# Docking an antibody onto the strand face of a bacterial cupin

This bacterial cupin domain-containing protein offers an antibody a mixed surface. Its strands present small and greasy side chains with acids beside them, while the neighboring loops carry arginines and exposed backbone. A binder has to bury hydrophobic surface and still give each nearby charge a suitable partner. Binding here was computed throughout, as were the structures; nothing was measured.

Target sequence: MTEHSADEYTTLDGSRVLELIRPEREGSRNLSLARAVIDAGRSTIRHRHRASEEVYYVLAGEGALEIGGAIEPVAPGDARLIPPGVEHRVTAIGAQPLVILCACSPPYRHDDTELTEPVRT

Starting antibody, an Fv with heavy and light variable domains, numbered sequentially along each chain: VH: QVQLQESGPGLVKPSETLSLTCTVSGGSSGIYRWSWIRQPPGKGLEWIGYIFNGENTKYNPSLKSRVTISVDTAKNQFSLNLNSVTAADTAVYYCARKSYSLLYERVDYYGIEVWGQGTPVTVSS VL: DIVMTQSPLSLPVTPGEPASMSCRSSQSLLSSAGKNWLDWYLQKPGQSPQLLIYLATNLASGVSDRFSGSGSGTNFTLKISRVEAEDVGVYYCMQSFQNSYTFGPGTKVDIK

Backbone model:
């Protein structure tokens, strides 16, 4: 993992993402794993995945997770399942960033992802 | 509409544990940090700690080794335990709630908007 | 730990006149998202503290617009445009940039 962790990128939803496990590099068959950092006081862009279910696991920080119209607090050690087709958005609460692991099964794909609010700067 | 009320003994002996409870009435669902704050006689405010999402706690580093904050959701209460008290722990103790507003494309953070009335605690032999 | 200081510690005022007080932090309270994590509270005699200003500049609900907050980073100011007798009390700033919050020592406002 360490020698493959060099690339972090900013997503369309504004979070910074480091891909950790993906089919084309680490050879996973049925899942992908990434670490996302949401800067303090910011939110991801609301979106959904058509085919993939997603798990968020909180590594650090405190957050508010919108899933299908409900809003729930999340804190380190929490895990949340996001079913396929369900709109979701996560917000970093307070002055510290929110750091999450994001697992997708089937593996994450851009063409499986639909933004459900306008992109903002 | 939301109200917070502290309860517990007003007198605690040195070396014992101070135990206070905050009862929450009214209010609505939301994202909250539930805090304890104290004020020694004639002195300023000192934040003790908060609890978030039932189990995630943060404590004032100067008190961290002696303090525990916990939640009893069935009773709509959160509590403070402060171990091994001394006269320096004599203060008025407040419970308080810090809230967030989540609107469309922004987060708004309202500070500590709701405070209890405060309960005086004296540590004395 | 972030150290908070306030000046002056005692501020005598005359009703009808403006008043101003400052708060300084040992570290910047400005987050990468452009928010200053600094609140102002008023504790009137015999009462619990009440929120006046959050995030340095935002007036809390139900608070008179005679109060205003300004500043960024490490220096913050609270102003009262026209002091009233009910403004007497101790004004505290508080940083919430860290999850371990810190209050300043307070500015005591009294009528001359």
């Amino acid at each position: 993992m360490t020698e493959h962790s060099a690339d972090e990128y900013t997503t369309l939803d504004g979070s910074r993402v480091l891909e950790l496990i993906r089919p084309e590099r680490e050879g996973s068959r049925n899942l992908s794993l990434a670490r996302a950092v949401i800067d303090a006081g910011r939110s991801t862009i609301r979106h959904r995945h058509r085919a993939s279910e997603e798990v968020y696991y909180v590594l650090a920080g405190e957050g508010a997770l919108e899933i299908g119209g409900a809003i729930e607090p999340v804190a380190p050690g929490d895990a949340r399942l996001i079913p396929p087709g369900v709109e979701h958005r996560v917000t970093a609460i307070g002055a510290q960033p929110l750091v999450i692991l994001c697992a997708c099964s089937p593996p994450y794909r851009h063409d499986d992802t639909e933004l459900t609010e306008p992109v903002r700067t | 509409q939301v109200q917070l009320q502290e309860s517990g003994p007003g007198l605690v002996k040195p070396s014992e544990t101070l135990s206070l409870t905050c009862t929450v009435s009214g209010g609505s669902s939301g994202i909250y940090r539930w805090s304890w704050i104290r004020q020694p006689p004639g002195k300023g405010l000192e934040w003790i700690g908060y609890i978030f999402n039932g189990e995630n706690t943060k404590y004032n580093p100067s008190l961290k080794s002696r303090v525990t904050i916990s939640v009893d959701t069935a009773k709509n209460q959160f509590s403070l335990n402060l171990n091994s008290v001394t006269a320096a722990d004599t203060a008025v103790y407040y419970c308080a709630r810090k809230s967030y507003s989540l609107l469309y494309e922004r987060v708004d953070y309202y500070g500590i908007e709701v405070w209890g009335q405060g309960t005086p605690v004296t540590v004395s032999s | 730990d972030i150290v908070m200081t306030q000046s002056p510690l005692s501020l005598p005022v005359t009703p009808g006149e403006p008043a101003s007080m400052s708060c300084r932090s040992s570290q910047s309270l400005l987050s990468s998202a452009g928010k200053n994590w600094l609140d102002w509270y008023l504790q009137k005699p015999g009462q619990s503290p009440q929120l006046l200003i959050y995030l340095a500049t935002n007036l809390a609900s139900g608070v008179s617009d005679r109060f205003s907050g300004s500043g960024s980073g490490t220096n913050f100011t609270l102003k009262i445009s026209r002091v009233e007798a009910e403004d007497v009390g101790v004004y505290y700033c508080m940083q919430s940039f860290q999850n371990s919050y810190t209050f300043g020592p307070g500015t005591k406002v009294d009528i001359k």

In the starting model, heavy Arg33 and Tyr50 met target Glu62, heavy Ile31 and Phe52 covered the strand residues, and heavy Glu105 paired with target Arg120 despite lying near target Glu117. Light Trp37 and Phe97 covered the loop at target Gly94 and Ala95.

## Heavy CDR-H1 and CDR-H2 over the Glu62 and Pro73 strands

The first design carried heavy Phe52→Leu/Asn56→Arg. Phe52 had packed against target Glu62 and Pro73; Asn56 had hydrogen-bonded to Glu62 and touched Ala75. From what the model says, this pair likely diminishes binding by a large margin, so the parent stayed. The new side chains had no reliable placement. Leucine's smaller, non-aromatic surface may have covered Pro73 poorly, but the pair cannot be separated.

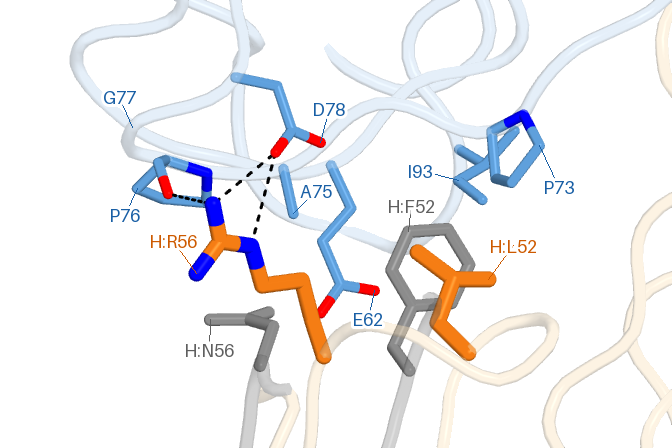
Heavy Phe52→Leu/Asn56→Arg near target Glu62, Pro73 and Ala75, with the old side chains in gray, the new in orange and the target in blue. Each close-up shows one of several predicted models, with close polar atoms joined by dashes; the text goes by what most predictions agree on, which may be fewer bonds.

Next came heavy Arg33→Thr/Tyr100→Phe. Arg33 had formed a salt bridge with target Glu62, and Tyr100 had packed on Ile93 and Gly94. The double mutation was expected to lower affinity for the target severely, and the parent was kept. No trustworthy new contacts emerged. Threonine has no charge to offer Glu62, a plausible contributor to the loss.

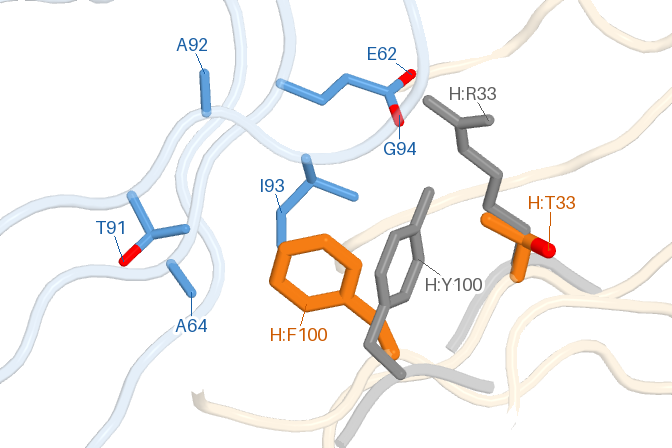
Heavy Tyr100→Phe/Arg33→Thr laid onto the earlier design's pose, with target Glu62, Ile93 and Gly94 among the residues drawn.

Heavy Asn53→Leu was tried alone. Asn53 had packed on target Pro73 and hydrogen-bonded to Asp78. Following this mutation, the binder was predicted to hold the target far less tightly, leaving the parent unchanged. The model gave no dependable position for Leu53. Its side chain cannot hydrogen-bond to Asp78, which probably mattered.

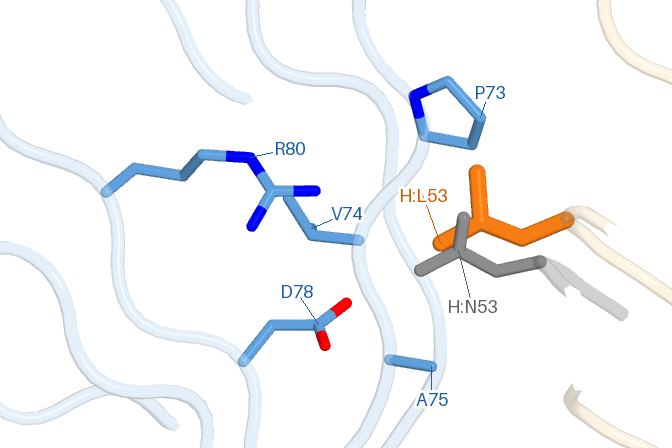
Heavy Asn53→Leu beside target Pro73 and Asp78.

Heavy Tyr50→Ile removed a tyrosine that had both packed against target Glu62 and hydrogen-bonded to it. Predicted binding to the target was examined for this variant, and the result was a heavy loss relative to the parent, which remained in place. Where Ile50 would sit was unclear. Isoleucine is greasy and cannot hydrogen-bond through its side chain, a likely poor match for an acid.

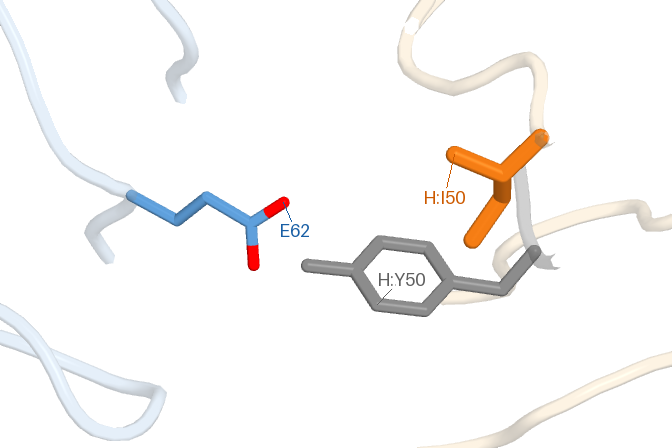
Heavy Tyr50→Ile facing target Glu62.

Another design joined heavy Asn56→Arg to light Trp37→Tyr. Asn56 had hydrogen-bonded to target Glu62 and packed on Ala75; Trp37 had covered Gly94 and Ala95. The predicted binding of this variant was far weaker than that of the parent, which was retained. Neither replacement could be positioned with any certainty. Tyrosine's smaller ring may have covered the loop less well, though arginine at 56 could equally be responsible.

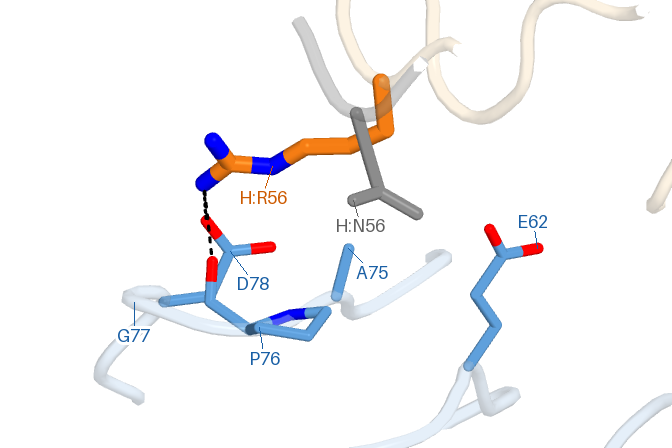
Heavy Asn56→Arg near target Glu62, Ala75 and Asp78.

Heavy Ile31→Thr changed a residue that had packed on target Ala64, Ile71 and Pro73. For predicted binding to the target, the mutation was strongly detrimental, and the parent stood. The model did not settle on contacts for Thr31. A shorter, more polar side chain probably suits this hydrophobic patch poorly.

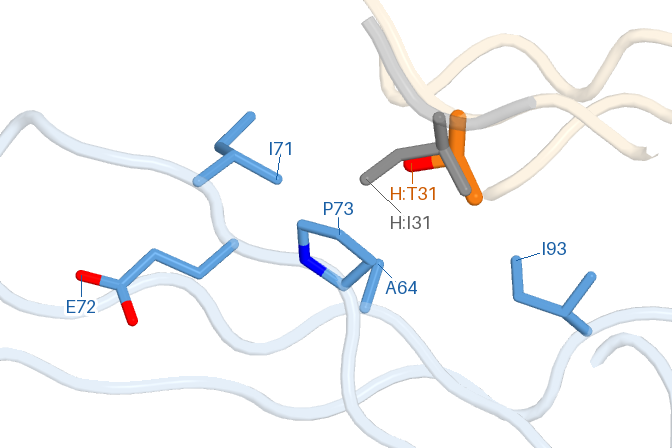
Heavy Ile31→Thr near target Ala64, Ile71 and Pro73.

## Heavy CDR-H3 and light CDR-L1 at the loop edge

Heavy Val107→Pro was paired with light Ala33→Leu. Val107 had packed on target Thr91, and Ala33 on Arg42. From what the model says, the combination likely diminishes binding greatly; the parent was unchanged. No new contacts could be read with assurance. Proline's restricted backbone may have disturbed CDR-H3, but the leucine was not tested separately.

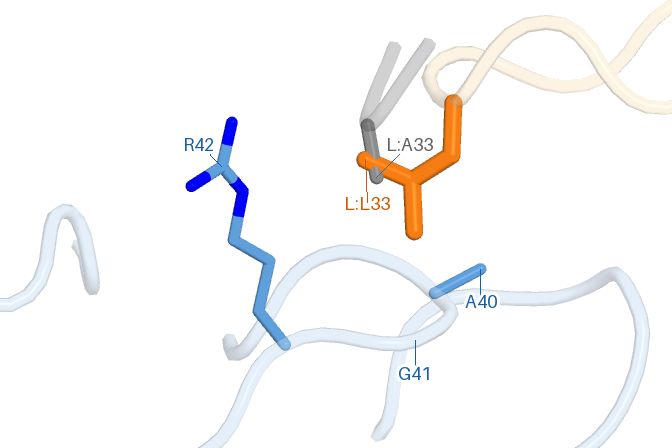
Light Ala33→Leu near target Ala40, Gly41 and Arg42.

Heavy Tyr104→Glu/light Ser31→Asn altered two peripheral residues. Tyr104 had made only slight contact with target Arg46, Arg89 and Glu117; Ser31 had brushed Ala40 and Ala95. This pair was expected to raise affinity for the target, and both mutations passed into the new parent. The Asn31 side chain now hydrogen-bonded to the backbone of Ala95, while Glu104 lay lightly against Arg89. The opposite charge and the added hydrogen bond are both plausible contributors, and they outweighed the lost packing of light Phe97 on Ala95.

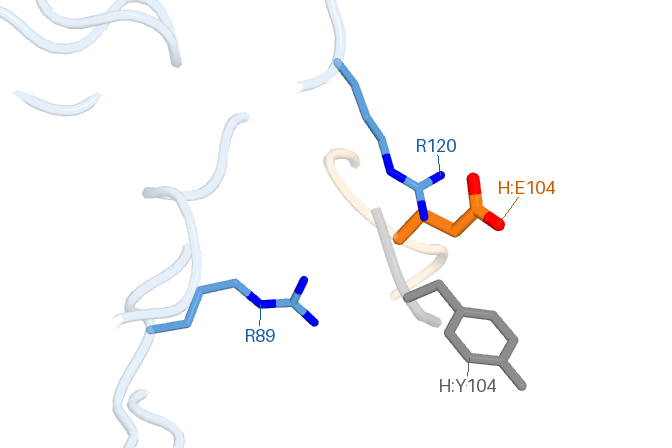
Heavy Tyr104→Glu near target Arg89 and Arg120.

Heavy Val107→Asn revisited the residue packed on target Thr91. Following this mutation, the binder was predicted to hold the target about as tightly as the parent, which was kept. Asn107 made no lasting contact, so the valine's packing was apparently dispensable in this setting.

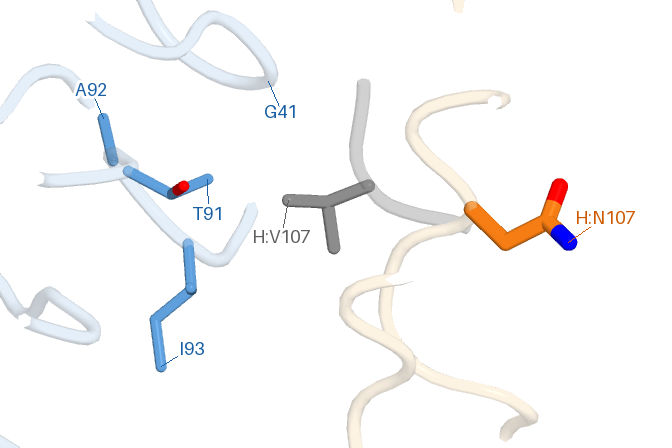
Heavy Val107→Asn near target Gly41, Thr91 and Ile93.

## The aromatic at heavy 52

Heavy Phe52→Trp enlarged a ring that, in the current parent, packed on target Glu62, Pro73 and Ala75. Predicted binding to the target was examined, and the result was a large loss relative to the parent, which stayed. Trp52 kept those contacts and added Val74 and Ile93, yet heavy Tyr50 lost its hydrogen bond and packing at Glu62, and heavy Asn56 lost its hydrogen bond there. The bulkier ring may have displaced these neighbors.

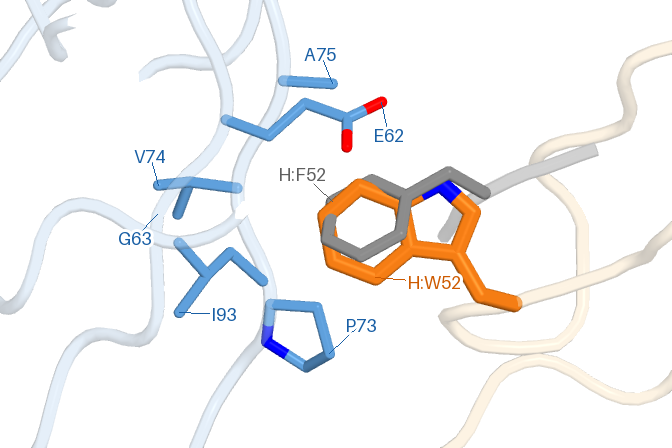
Heavy Phe52→Trp among target Glu62, Pro73, Val74, Ala75 and Ile93.

Heavy Phe52→Tyr was then combined with heavy Tyr109→Ile. Phe52 had the same packing as before; Tyr109 had packed on target Ile93 and Gly94 and hydrogen-bonded to the backbone of Gly94. The predicted binding of this variant was far weaker than the parent's, so neither change was adopted. Tyr52 kept its packing, added Ile93 and hydrogen-bonded to the backbone of Gly63. Ile109 only grazed Gly41 and Ile93. Isoleucine cannot replace the tyrosine's hydrogen bond, making position 109 the likelier source of the loss.

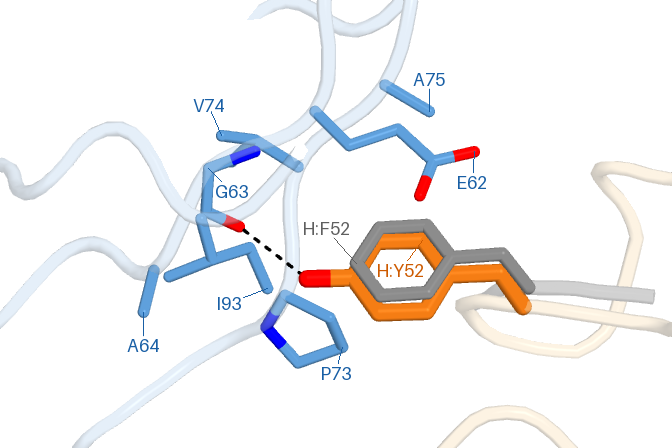
Heavy Phe52→Tyr near target Glu62, Gly63, Pro73 and Ile93.

## Heavy 104 and light CDR-L1

Heavy Glu104→Trp/light Asn31→Ser replaced both residues of an earlier pair. Glu104 had rested lightly near target Arg89, and the Asn31 side chain had hydrogen-bonded to the backbone of Ala95. For predicted binding to the target, this combination was detrimental, and the parent was retained. Trp104 found no stable partner, and Ser31 only skimmed Ala40. Losing the acid beside Arg89 and losing the asparagine's hydrogen bond are both possible causes.

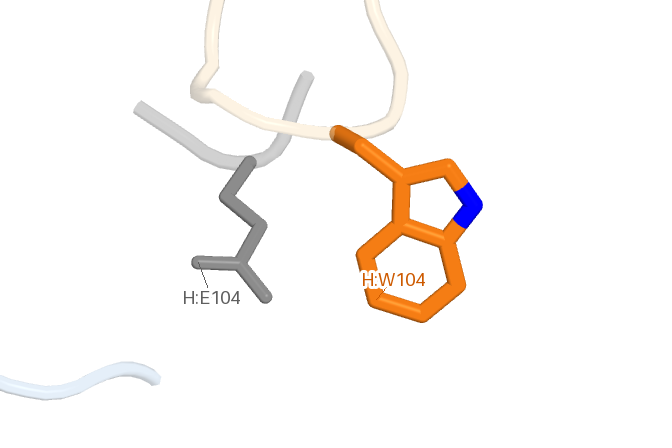
Heavy Glu104→Trp, with the old binder laid onto the new pose and no target residue close enough to be drawn.

Light Ala33→Met lengthened a side chain that had only a marginal contact with target Ala40. From what the model says, it likely has no effect on binding, and the parent was unchanged. Met33 packed on Asp39 and Arg42, but a flexible, uncharged side chain probably gains little beside charged ones.

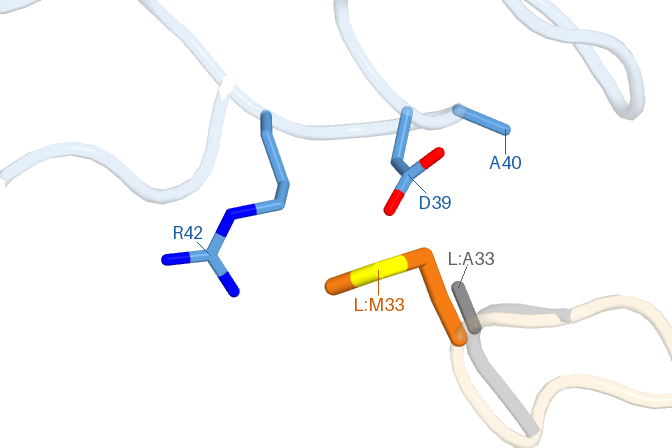
Light Ala33→Met near target Asp39, Ala40 and Arg42.

## Heavy 100 and the light-chain contacts at Ala95

Heavy Tyr100→Phe, seen earlier beside Arg33→Thr, was now tested alone. Tyr100 had packed on target Ile93. The mutation was expected to raise affinity for the target, and Phe100 entered the new parent. It packed on the same isoleucine, so the contacts do not explain the gain; a less polar ring beside a hydrophobic residue is one possible reason.

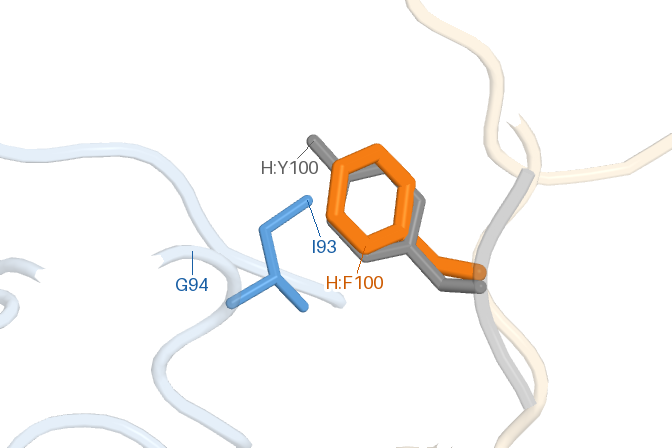
Heavy Tyr100→Phe beside target Ile93 and Gly94.

Light Asn31→Arg/Phe97→Asp changed two residues on the same loop. The Asn31 side chain had hydrogen-bonded to the backbone of target Ala95, and the backbone of Phe97 to Gln96. Following these mutations, the binder was predicted to hold the target less tightly, and the parent remained. Arg31 and Asp97 retained only fleeting contacts around Ala95 and Gln96. Loss of both hydrogen bonds fits the result, without showing which mattered more.

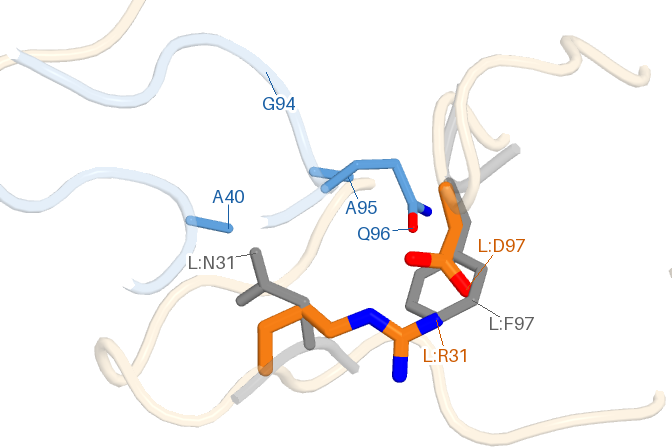
Light Asn31→Arg/Phe97→Asp near target Ala95 and Gln96.

## Heavy 52 and the CDR-H3 turn

Heavy Phe52→Tyr was tested by itself. Phe52 now packed on target Glu62, Pro73, Ala75 and Ile93. Predicted binding to the target was examined, and the result was near parity with the parent, which was kept. Tyr52 held Glu62 and Pro73 and hydrogen-bonded to the backbone of Gly63, while heavy Ile31 picked up Ile93. The new polar contact may have offset the reduced packing.

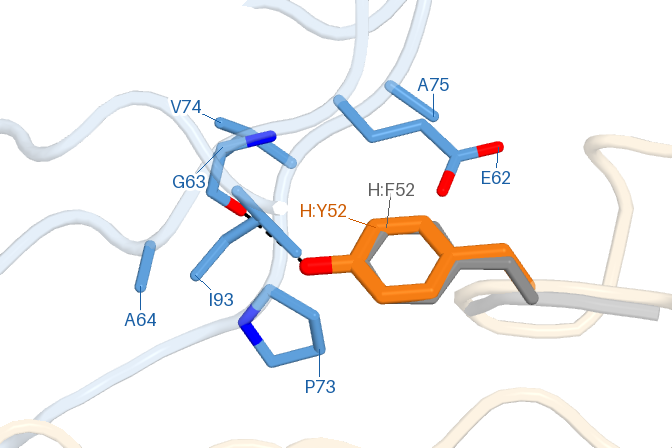
Heavy Phe52→Tyr near target Glu62, Gly63, Pro73, Ala75 and Ile93.

Heavy Arg106→Gly removed a side chain that had no lasting contact with the target. The predicted binding of this variant was stronger than that of the parent, and Gly106 was carried forward. The glycine backbone hydrogen-bonded to target Ser43, heavy Glu105 gained a salt bridge with Arg42, and heavy Leu102 packed on Glu66. Heavy Ile31 lost Pro73, and heavy Tyr109 lost a hydrogen bond to the backbone of Ala92. Glycine's small size and flexibility may have let the loop settle closer.

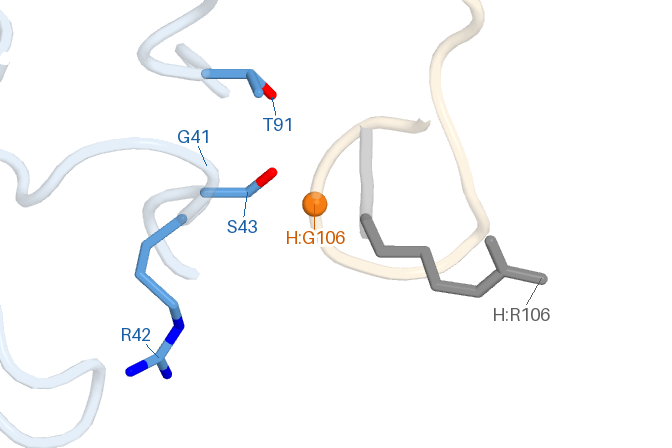
Heavy Arg106→Gly near target Arg42, Ser43 and Thr91.

## The resulting interface

The overall best design was the one carrying heavy Tyr104→Glu, Tyr100→Phe and Arg106→Gly with light Ser31→Asn. Its predicted binding was far stronger than the starting antibody's.

Final antibody sequence: VH: QVQLQESGPGLVKPSETLSLTCTVSGGSSGIYRWSWIRQPPGKGLEWIGYIFNGENTKYNPSLKSRVTISVDTAKNQFSLNLNSVTAADTAVYYCARKSFSLLEEGVDYYGIEVWGQGTPVTVSS VL: DIVMTQSPLSLPVTPGEPASMSCRSSQSLLNSAGKNWLDWYLQKPGQSPQLLIYLATNLASGVSDRFSGSGSGTNFTLKISRVEAEDVGVYYCMQSFQNSYTFGPGTKVDIK

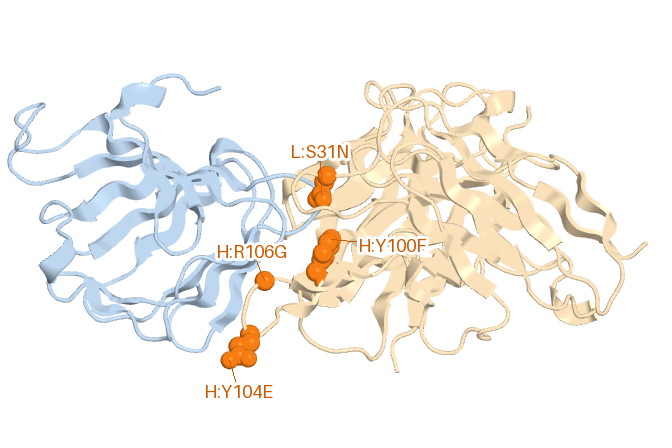
The whole final complex, with the target in pale blue, the binder in pale orange and the side chains that differ from the start as orange spheres.

## What this target wants from a binder

The predictions favor a polar and aromatic heavy-chain grip on target Glu62 and its neighbors. Tyr50 and Asn53 each proved hard to replace with a greasy residue. Arg33 gives Glu62 an opposite charge; its only replacement failed in a pair, but Tyr100→Phe later helped alone, which points toward Arg33. Heavy 31 should stay hydrophobic. Heavy 52 suits phenylalanine or tyrosine, while tryptophan was predicted to be too disruptive. Asn56 is best left alone, since both pairs containing arginine there fared badly, though neither isolates it.

In CDR-H3, phenylalanine at 100 and glycine at 106 are favored. Glu105 reaches target Arg42 and Arg120 and is worth keeping, although it was never varied. Tyr109 also deserves keeping, with some doubt because its replacement was tested only in a pair. Position 107 tolerates asparagine; proline remains suspect.

On the light chain, asparagine at 31 is favored for its hydrogen bond to the backbone of Ala95. Its benefit, like that of heavy Glu104 near Arg89, was never isolated. Position 33 tolerates methionine without gain, and Trp37 and Phe97 are prudent to retain. Above all, avoid trading a polar partner of an acid for a greasy side chain, or adding bulk that displaces neighboring contacts.